# Nanobody replacements against a microsporidian elongation factor

The starting design is a nanobody that rests its CDR2 loop across the β-strands of its target, transcription elongation factor 1 homolog from Microsporidia. All structures here are computer models, and the binding outcomes are predicted from them, not measured.

Target: MGRKKVRRAKIKKPRTILPLEKRFACPKCNQDSVVQCKVIKHQSKGYAICTVCQAQFRCEANNLTNPIDIYSEWIDECNK

Starting nanobody: EVQLVESGGGLVQAGGSLRLSCVASGIISSSSSMAWYRQPPGNERDWVATIWPEMLVYADSVKGRFTVSRDNAKNTLYLQMNSLEPEDTATYYCWDKARNIWGQGTLVTVSS

Backbone model:
């Protein structure tokens, strides 16, 4: 049962959908909670997109990969 | 030279649906990221949705109501808009990230 806090916008009916969508800070534009990550298992790929500046990262993934793992790889790539 | 042309905008009542199209006039890589943005009257351009190639992400305000898709054979990006609200009133633009090009926009007006 997701402890979903009502989003502040004009609340008419909940549009909150998926149980646990983690959002992360963008390493390119530095905005908080704007990066979404997704694993696409049938392609064995991980994807990350910043919803503000559209910076994008793609990596290999497997059945054990979670969104946070994708984000960590992106951060590691950016920290050199 | 690639150009993007949006179409499908119009006047619709709240609760209605529209499907927008964005046709590319040249070669667009099937692996490129494309997005929809919208600019409400008198406001900044806001991101709506992105497709890359199989990753789909949506702004919270449209999630569950809007669906982005693409038909690579037709070089066309679509935005299906359902359960439209007056707040969805805006000029809608498509964007190709690789070339950083925009269409001319198509106006959507949602009346209450």
């Amino acid at each position: 049962m997701g402890r979903k806090k009502v989003r502040r916008a004009k609340i008419k009916k909940p549009r909150t959908i998926l149980p646990l969508e983690k959002r992360f800070a963008c390493p390119k534009c530095n905005q908080d909670s704007v990066v979404q990550c997704k694993v696409i298992k049938h392609q064995s790929k991980g994807y990350a997109i910043c919803t503000v500046c559209q910076a994008q990262f793609r990596c290999e993934a497997n059945n054990l990969t979670n969104p946070i793992d994708i984000y960590s790889e992106w951060i590691d790539e950016c920290n050199k | 030279e690639v150009q993007l042309v949006e179409s499908g905008g119009g006047l619709v009542q709240a609760g209605g649906s529209l499907r927008l199209s964005c046709v590319a006039s040249g070669i667009i890589s099937s692996s490129s990221s494309m997005a929809w943005y919208r600019q409400p009257p008198g406001n900044e351009r806001d991101w709506v949705a992105t497709i890359w190639p199989e990753m789909l992400v949506y702004a919270d305000s449209v999630k569950g109501r809007f669906t982005v898709s693409r038909d690579n054979a037709k070089n066309t990006l679509y935005l299906q808009m359902n359960s439209l609200e007056p707040e969805d009133t805006a000029t809608y633009y498509c964007w190709d990230k690789a070339r950083n090009i925009w269409g001319q926009g198509t106006l959507v007006t949602v009346s209450s």

Numbering runs sequentially along each chain, without an antibody scheme. The nanobody's W52, M55 and V57 gather around target I49. Its S33, T50 and E54 supply hydrogen bonds, while framework D60 and K63 form salt bridges with target R23 and E21, respectively.

Every replacement is in the nanobody. Each mutant is built from and compared with the parent sequence, the best design so far.

## S31D, K97R, N100D

K97 lies against target Q54 and Q56, while S31 and N100 have no lasting contacts. What do S31D, K97R and N100D do?

Result: They are predicted to improve binding greatly, and this mutant becomes the parent sequence. D31 forms a salt bridge with target R58, and R97 hydrogen-bonds to the Q54 backbone while still touching Q56. Nanobody P53 now meets target Y47, and D100 remains unengaged. The new polar links plausibly help, though no replacement is tested alone.

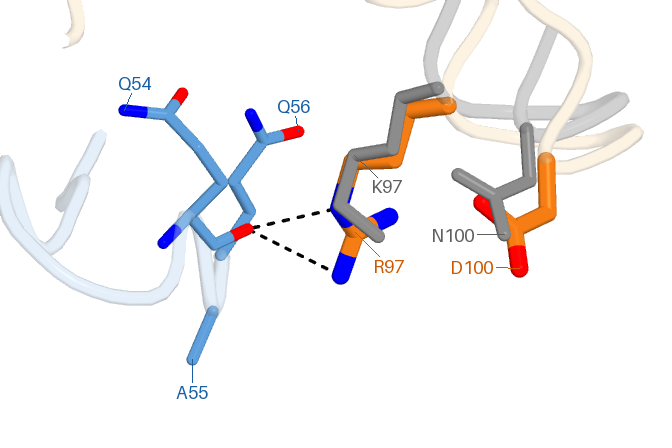
K97R and N100D with target Q54, A55 and Q56; old side chains are gray, new ones orange and target residues blue. Throughout, dashed lines are the polar contacts of just the one model drawn; a bond that most other predictions lack is treated as absent in the text.

## W52L, R97K

W52 spans target Y47, I49, Q56, F57 and R58, and R97 bonds to the Q54 backbone. How does W52L with R97K fare?

Result: The pair is predicted to impair binding severely. L52 only grazes I49 and Q56, K97 lacks the backbone bond, and nanobody E54 loses its hydrogen bonds. Leucine probably cannot cover the strands as tryptophan's broad ring does.

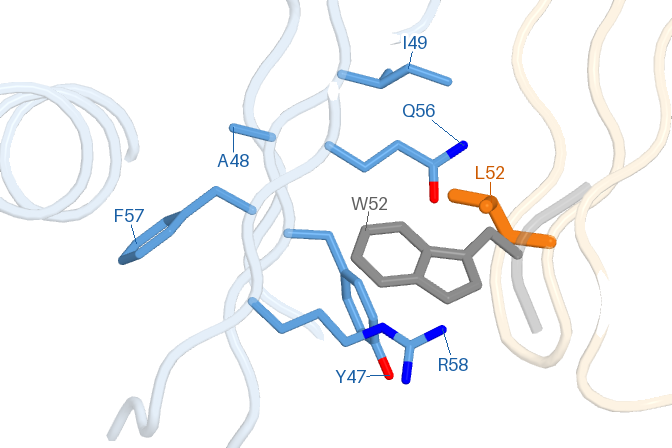
W52L with target Y47, I49 and Q56.

## V57T, R97Y

V57 touches target Q36 and I49, and R97 engages Q54 and Q56. What follows from V57T and R97Y?

Result: Binding is predicted to be greatly impaired, and the complex cannot be modeled reliably. Tyrosine may fail to reproduce arginine's backbone bond, while threonine may be too polar beside I49.

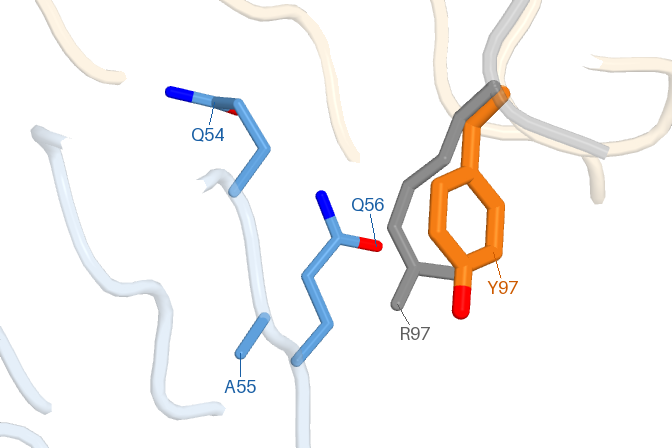
R97Y overlaid on the parent pose, with target Q54 and Q56.

## S33N, R97K

S33 hydrogen-bonds to target Q56, and R97 to the Q54 backbone. What happens with S33N and R97K?

Result: This mutant is predicted to impair binding. N33 keeps the Q56 bond, but K97 again loses the backbone bond, a likely cost. The larger setback when R97K accompanies W52L suggests that tryptophan matters too.

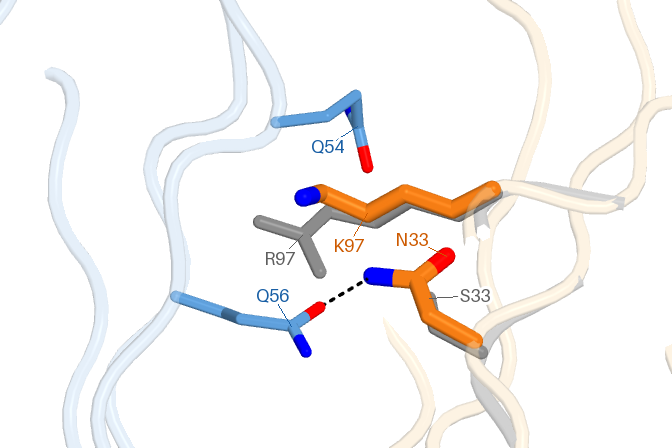
R97K and S33N with target Q54 and Q56, the parent overlaid on the new pose.

## P53Y, E54R, M55N

P53 touches target Y47, E54 bonds to H42 and Q43, and M55 nestles among Q36, C37, K38, Y47 and I49. What comes of P53Y, E54R and M55N?

Result: Together they are predicted to impair binding sharply, leaving no dependable bound arrangement. Short, polar asparagine may fill methionine's space poorly, and the charge reversal at 54 could contribute.

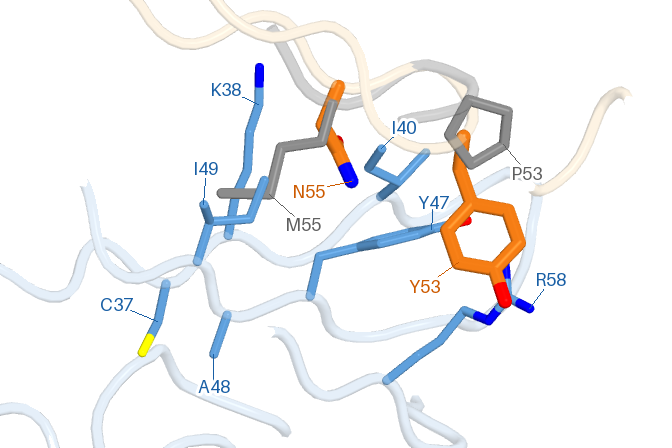
M55N and P53Y overlaid on the parent pose, with target K38, Y47 and I49.

## W52T, V57D

W52 and V57 both lean on target I49. How do W52T and V57D affect binding?

Result: A large impairment is predicted, with the nanobody's placement uncertain. Removing a ring and adding a charge probably spoils the nonpolar cover over I49.

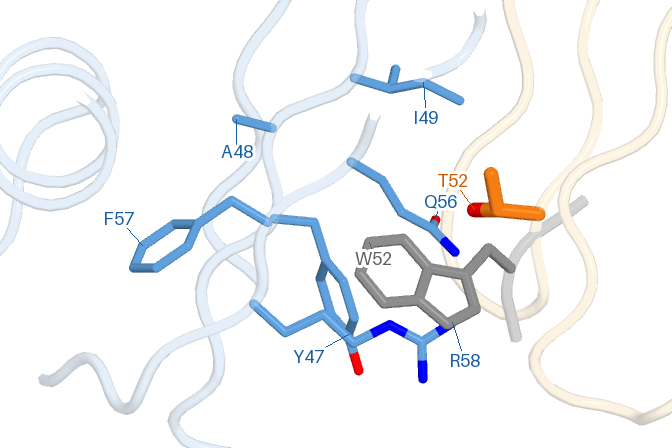
W52T with target Y47, I49 and Q56.

## P53W, E54H, M55W

P53 and M55 share target Y47, while E54 bonds to H42 and Q43. What do P53W, E54H and M55W bring?

Result: They are predicted to impair binding heavily. Both tryptophans keep the old contacts, and W55 adds target A48. However, H54 bonds only to Q43, and nanobody W52 leaves I49. The added bulk may disturb the loop's fit.

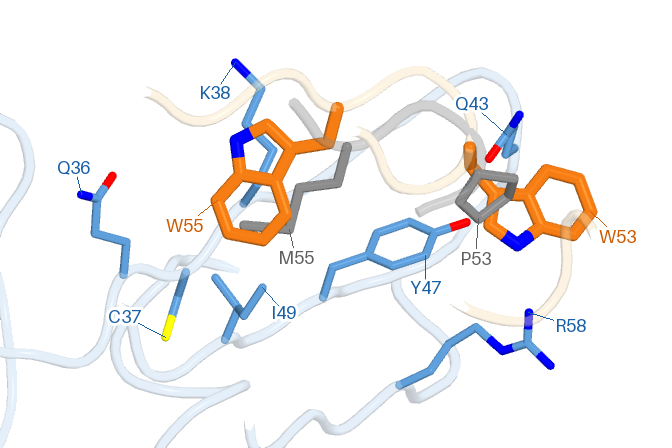
M55W and P53W with target K38, Y47 and I49.

## D31E, V57R, W95F

D31 pairs with target R58, V57 touches Q36 and I49, and W95 meets Q54. How do D31E, V57R and W95F perform?

Result: The prediction is greatly impaired binding, without a trustworthy complex. Long, charged arginine may suit the I49 surface poorly, but the individual effects cannot be separated.

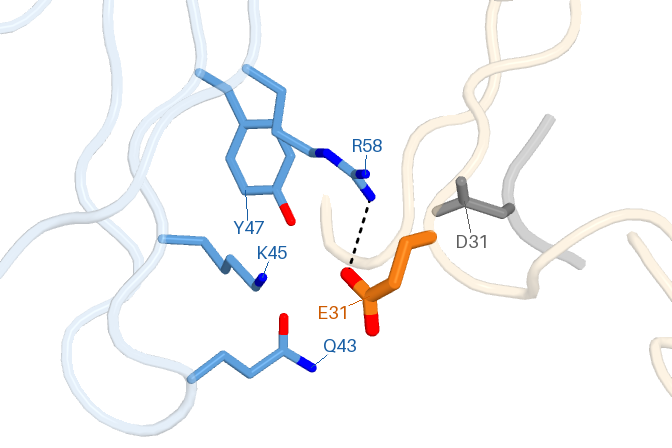
D31E with target Y47 and R58.

## M34L, L56I

Neither M34 nor L56 consistently touches the target. What is the effect of M34L and L56I?

Result: The pair is predicted to improve binding, and both replacements join the parent sequence. Neither new residue engages the target, so contacts do not explain the gain. Better support for the loops is one possibility.

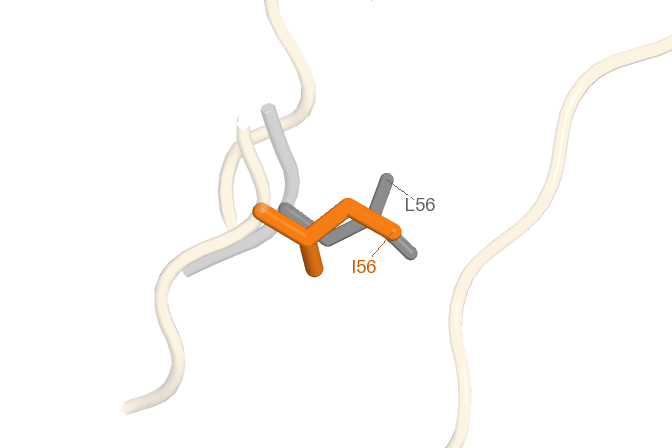
L56I, with no target residue near enough to draw.

## S33D, W52F, R97N

S33, W52 and R97 all contact target Q56. Where do S33D, W52F and R97N lead?

Result: This combination is predicted to impair binding severely, and no reliable placement emerges. A smaller ring at 52 and shorter reach at 97 may leave Q56 poorly covered.

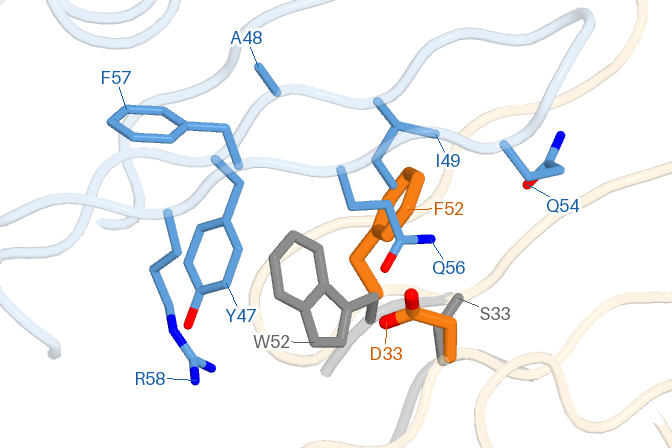
W52F and S33D overlaid on the parent pose, with target Y47, I49 and Q56.

## D31N, R97I

D31 pairs with target R58, and R97 bonds to the Q54 backbone. What changes with D31N and R97I?

Result: Predicted binding is greatly impaired, and the bound geometry is uncertain. Asparagine lacks the charge for a salt bridge and isoleucine's side chain cannot hydrogen-bond, so both links are probably lost.

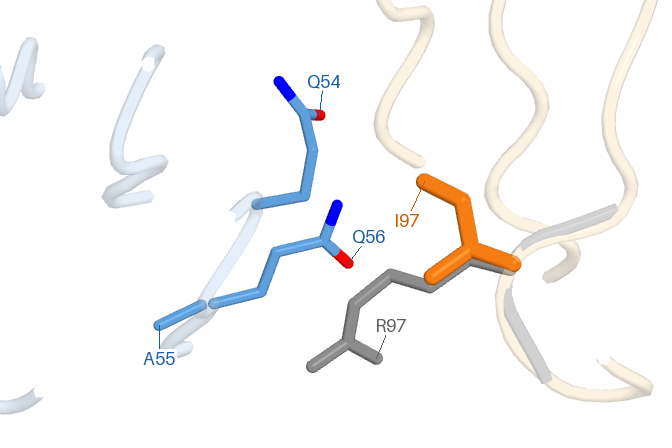
R97I overlaid on the parent pose, with target Q54 and Q56.

## S32A, M55F, A98D

M55 sits against target C37 and its neighbors, while S32 and A98 lack stable partners. What do S32A, M55F and A98D yield?

Result: They are predicted to impair binding strongly, despite a new salt bridge from D98 to target R58. F55 misses C37, nanobody T50 loses its Q54 bond, and W52 leaves target F57 and R58. The added charge pair apparently cannot offset a disturbed center.

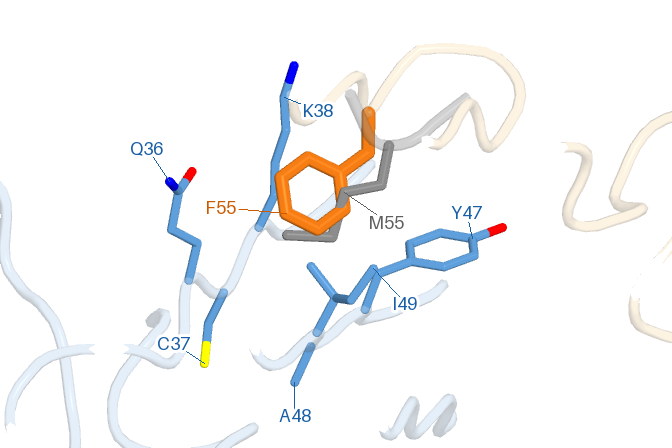
M55F with target C37, Y47 and I49.

## D31P, S33G

D31 and S33 link CDR1 to target R58 and Q56. How does the complex respond to D31P and S33G?

Result: The mutant is predicted to impair binding greatly, with no convincing docked structure. Neither new residue can make the old side-chain interactions, and both may reshape the loop.

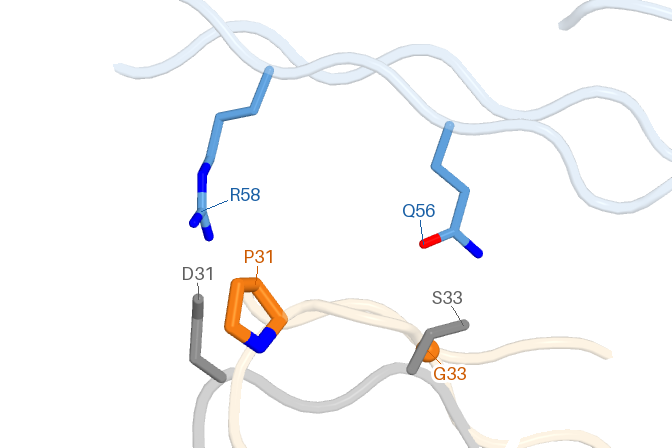
D31P and S33G overlaid on the parent pose, with target Q56 and R58.

## S33Y, M55E

S33 bonds to target Q56, and M55 rests against Y47 and I49. What about S33Y with M55E?

Result: Severely impaired binding is predicted, and the new contacts cannot be assigned confidently. Placing glutamate's charge against a partly nonpolar patch may be costly.

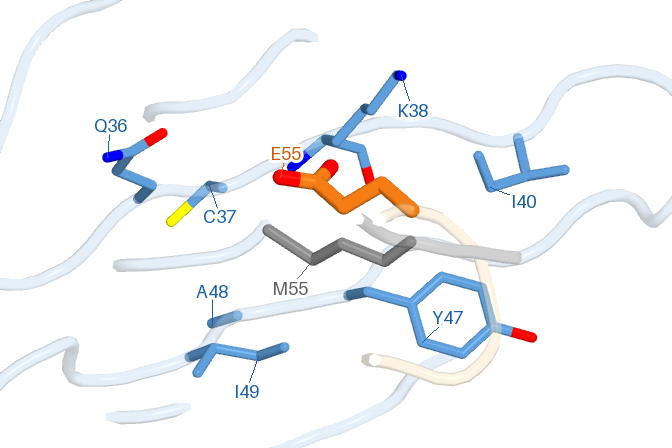
M55E overlaid on the parent pose, with target K38, Y47 and I49.

## D31S, T50S, P53I

D31 pairs with target R58, T50 bonds to Q54, and P53 touches Y47. What do D31S, T50S and P53I do?

Result: These replacements are predicted to impair binding sharply. S50 keeps its bond and I53 touches Y47 and R58, but the salt bridge disappears and nanobody M55 leaves target Q36. The missing charge pair is a plausible contributor.

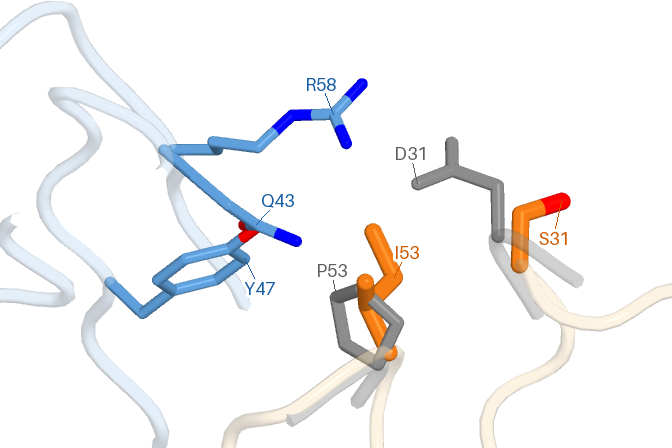
P53I and D31S with target Y47 and R58.

## V57T, A98S

V57 contacts target Q36 and I49, while A98 has no regular partner. How do V57T and A98S fare?

Result: Though chemically modest, they are predicted to impair binding greatly. T57 keeps Q36 but loses I49, and S98 stays unengaged. Trading a methyl for a hydroxyl at 57 probably weakens the nonpolar fit.

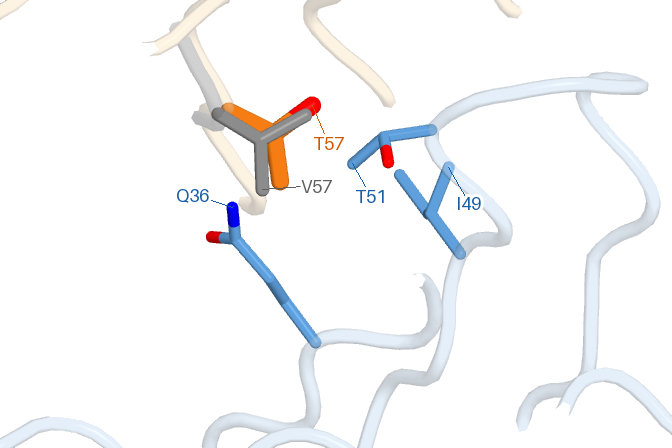
V57T with target Q36, I49 and T51.

## D31E, S33F

D31 pairs with target R58, and S33 hydrogen-bonds to Q56. What follows from D31E and S33F?

Result: The pair is predicted to impair binding. E31 keeps the salt bridge, while F33 trades the hydrogen bond for contact with target I49, Q54 and Q56. Nanobody R97 gains a bond to Q56, so the contacts offer no clear explanation.

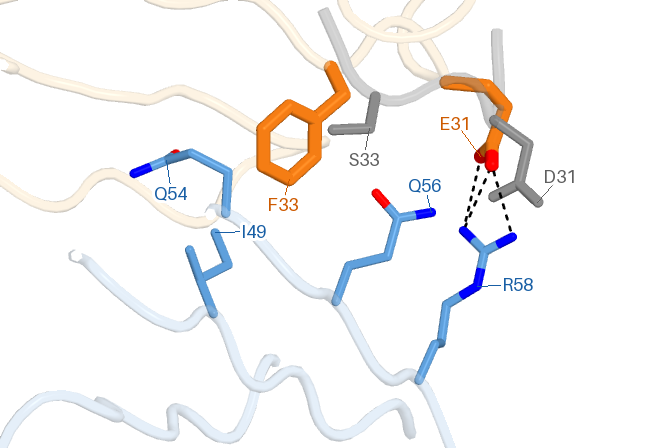
S33F and D31E with target I49, Q54, Q56 and R58.

## The final design and the target's preferences

The best design carries S31D, M34L, L56I, K97R and N100D, and is predicted to bind far better than the start.

Final sequence: EVQLVESGGGLVQAGGSLRLSCVASGIISSDSSLAWYRQPPGNERDWVATIWPEMIVYADSVKGRFTVSRDNAKNTLYLQMNSLEPEDTATYYCWDRARDIWGQGTLVTVSS

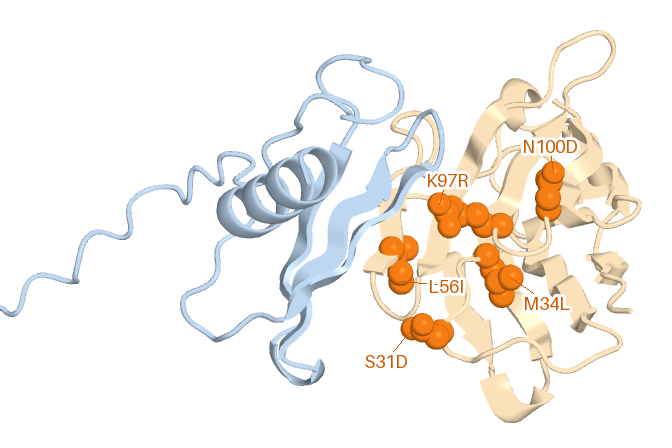
The final complex, with the target pale blue, the nanobody pale orange and replaced side chains as orange spheres.

The predictions favor a nonpolar center over target Y47 and I49: a broad tryptophan at 52, compact proline at 53, flexible methionine at 55 and small valine at 57. Around it, they favor an acid at 31 facing target R58, arginine at 97 reaching the Q54 backbone, small hydrogen-bonding residues at 33 and 50 for Q56 and Q54, and glutamate at 54 for H42 and Q43.

Because the replacements come in groups, these preferences are inferences. The models argue against shrinking W52, putting polar residues at 55 or 57, crowding CDR2 with more rings, or giving up the polar links at 31 and 97.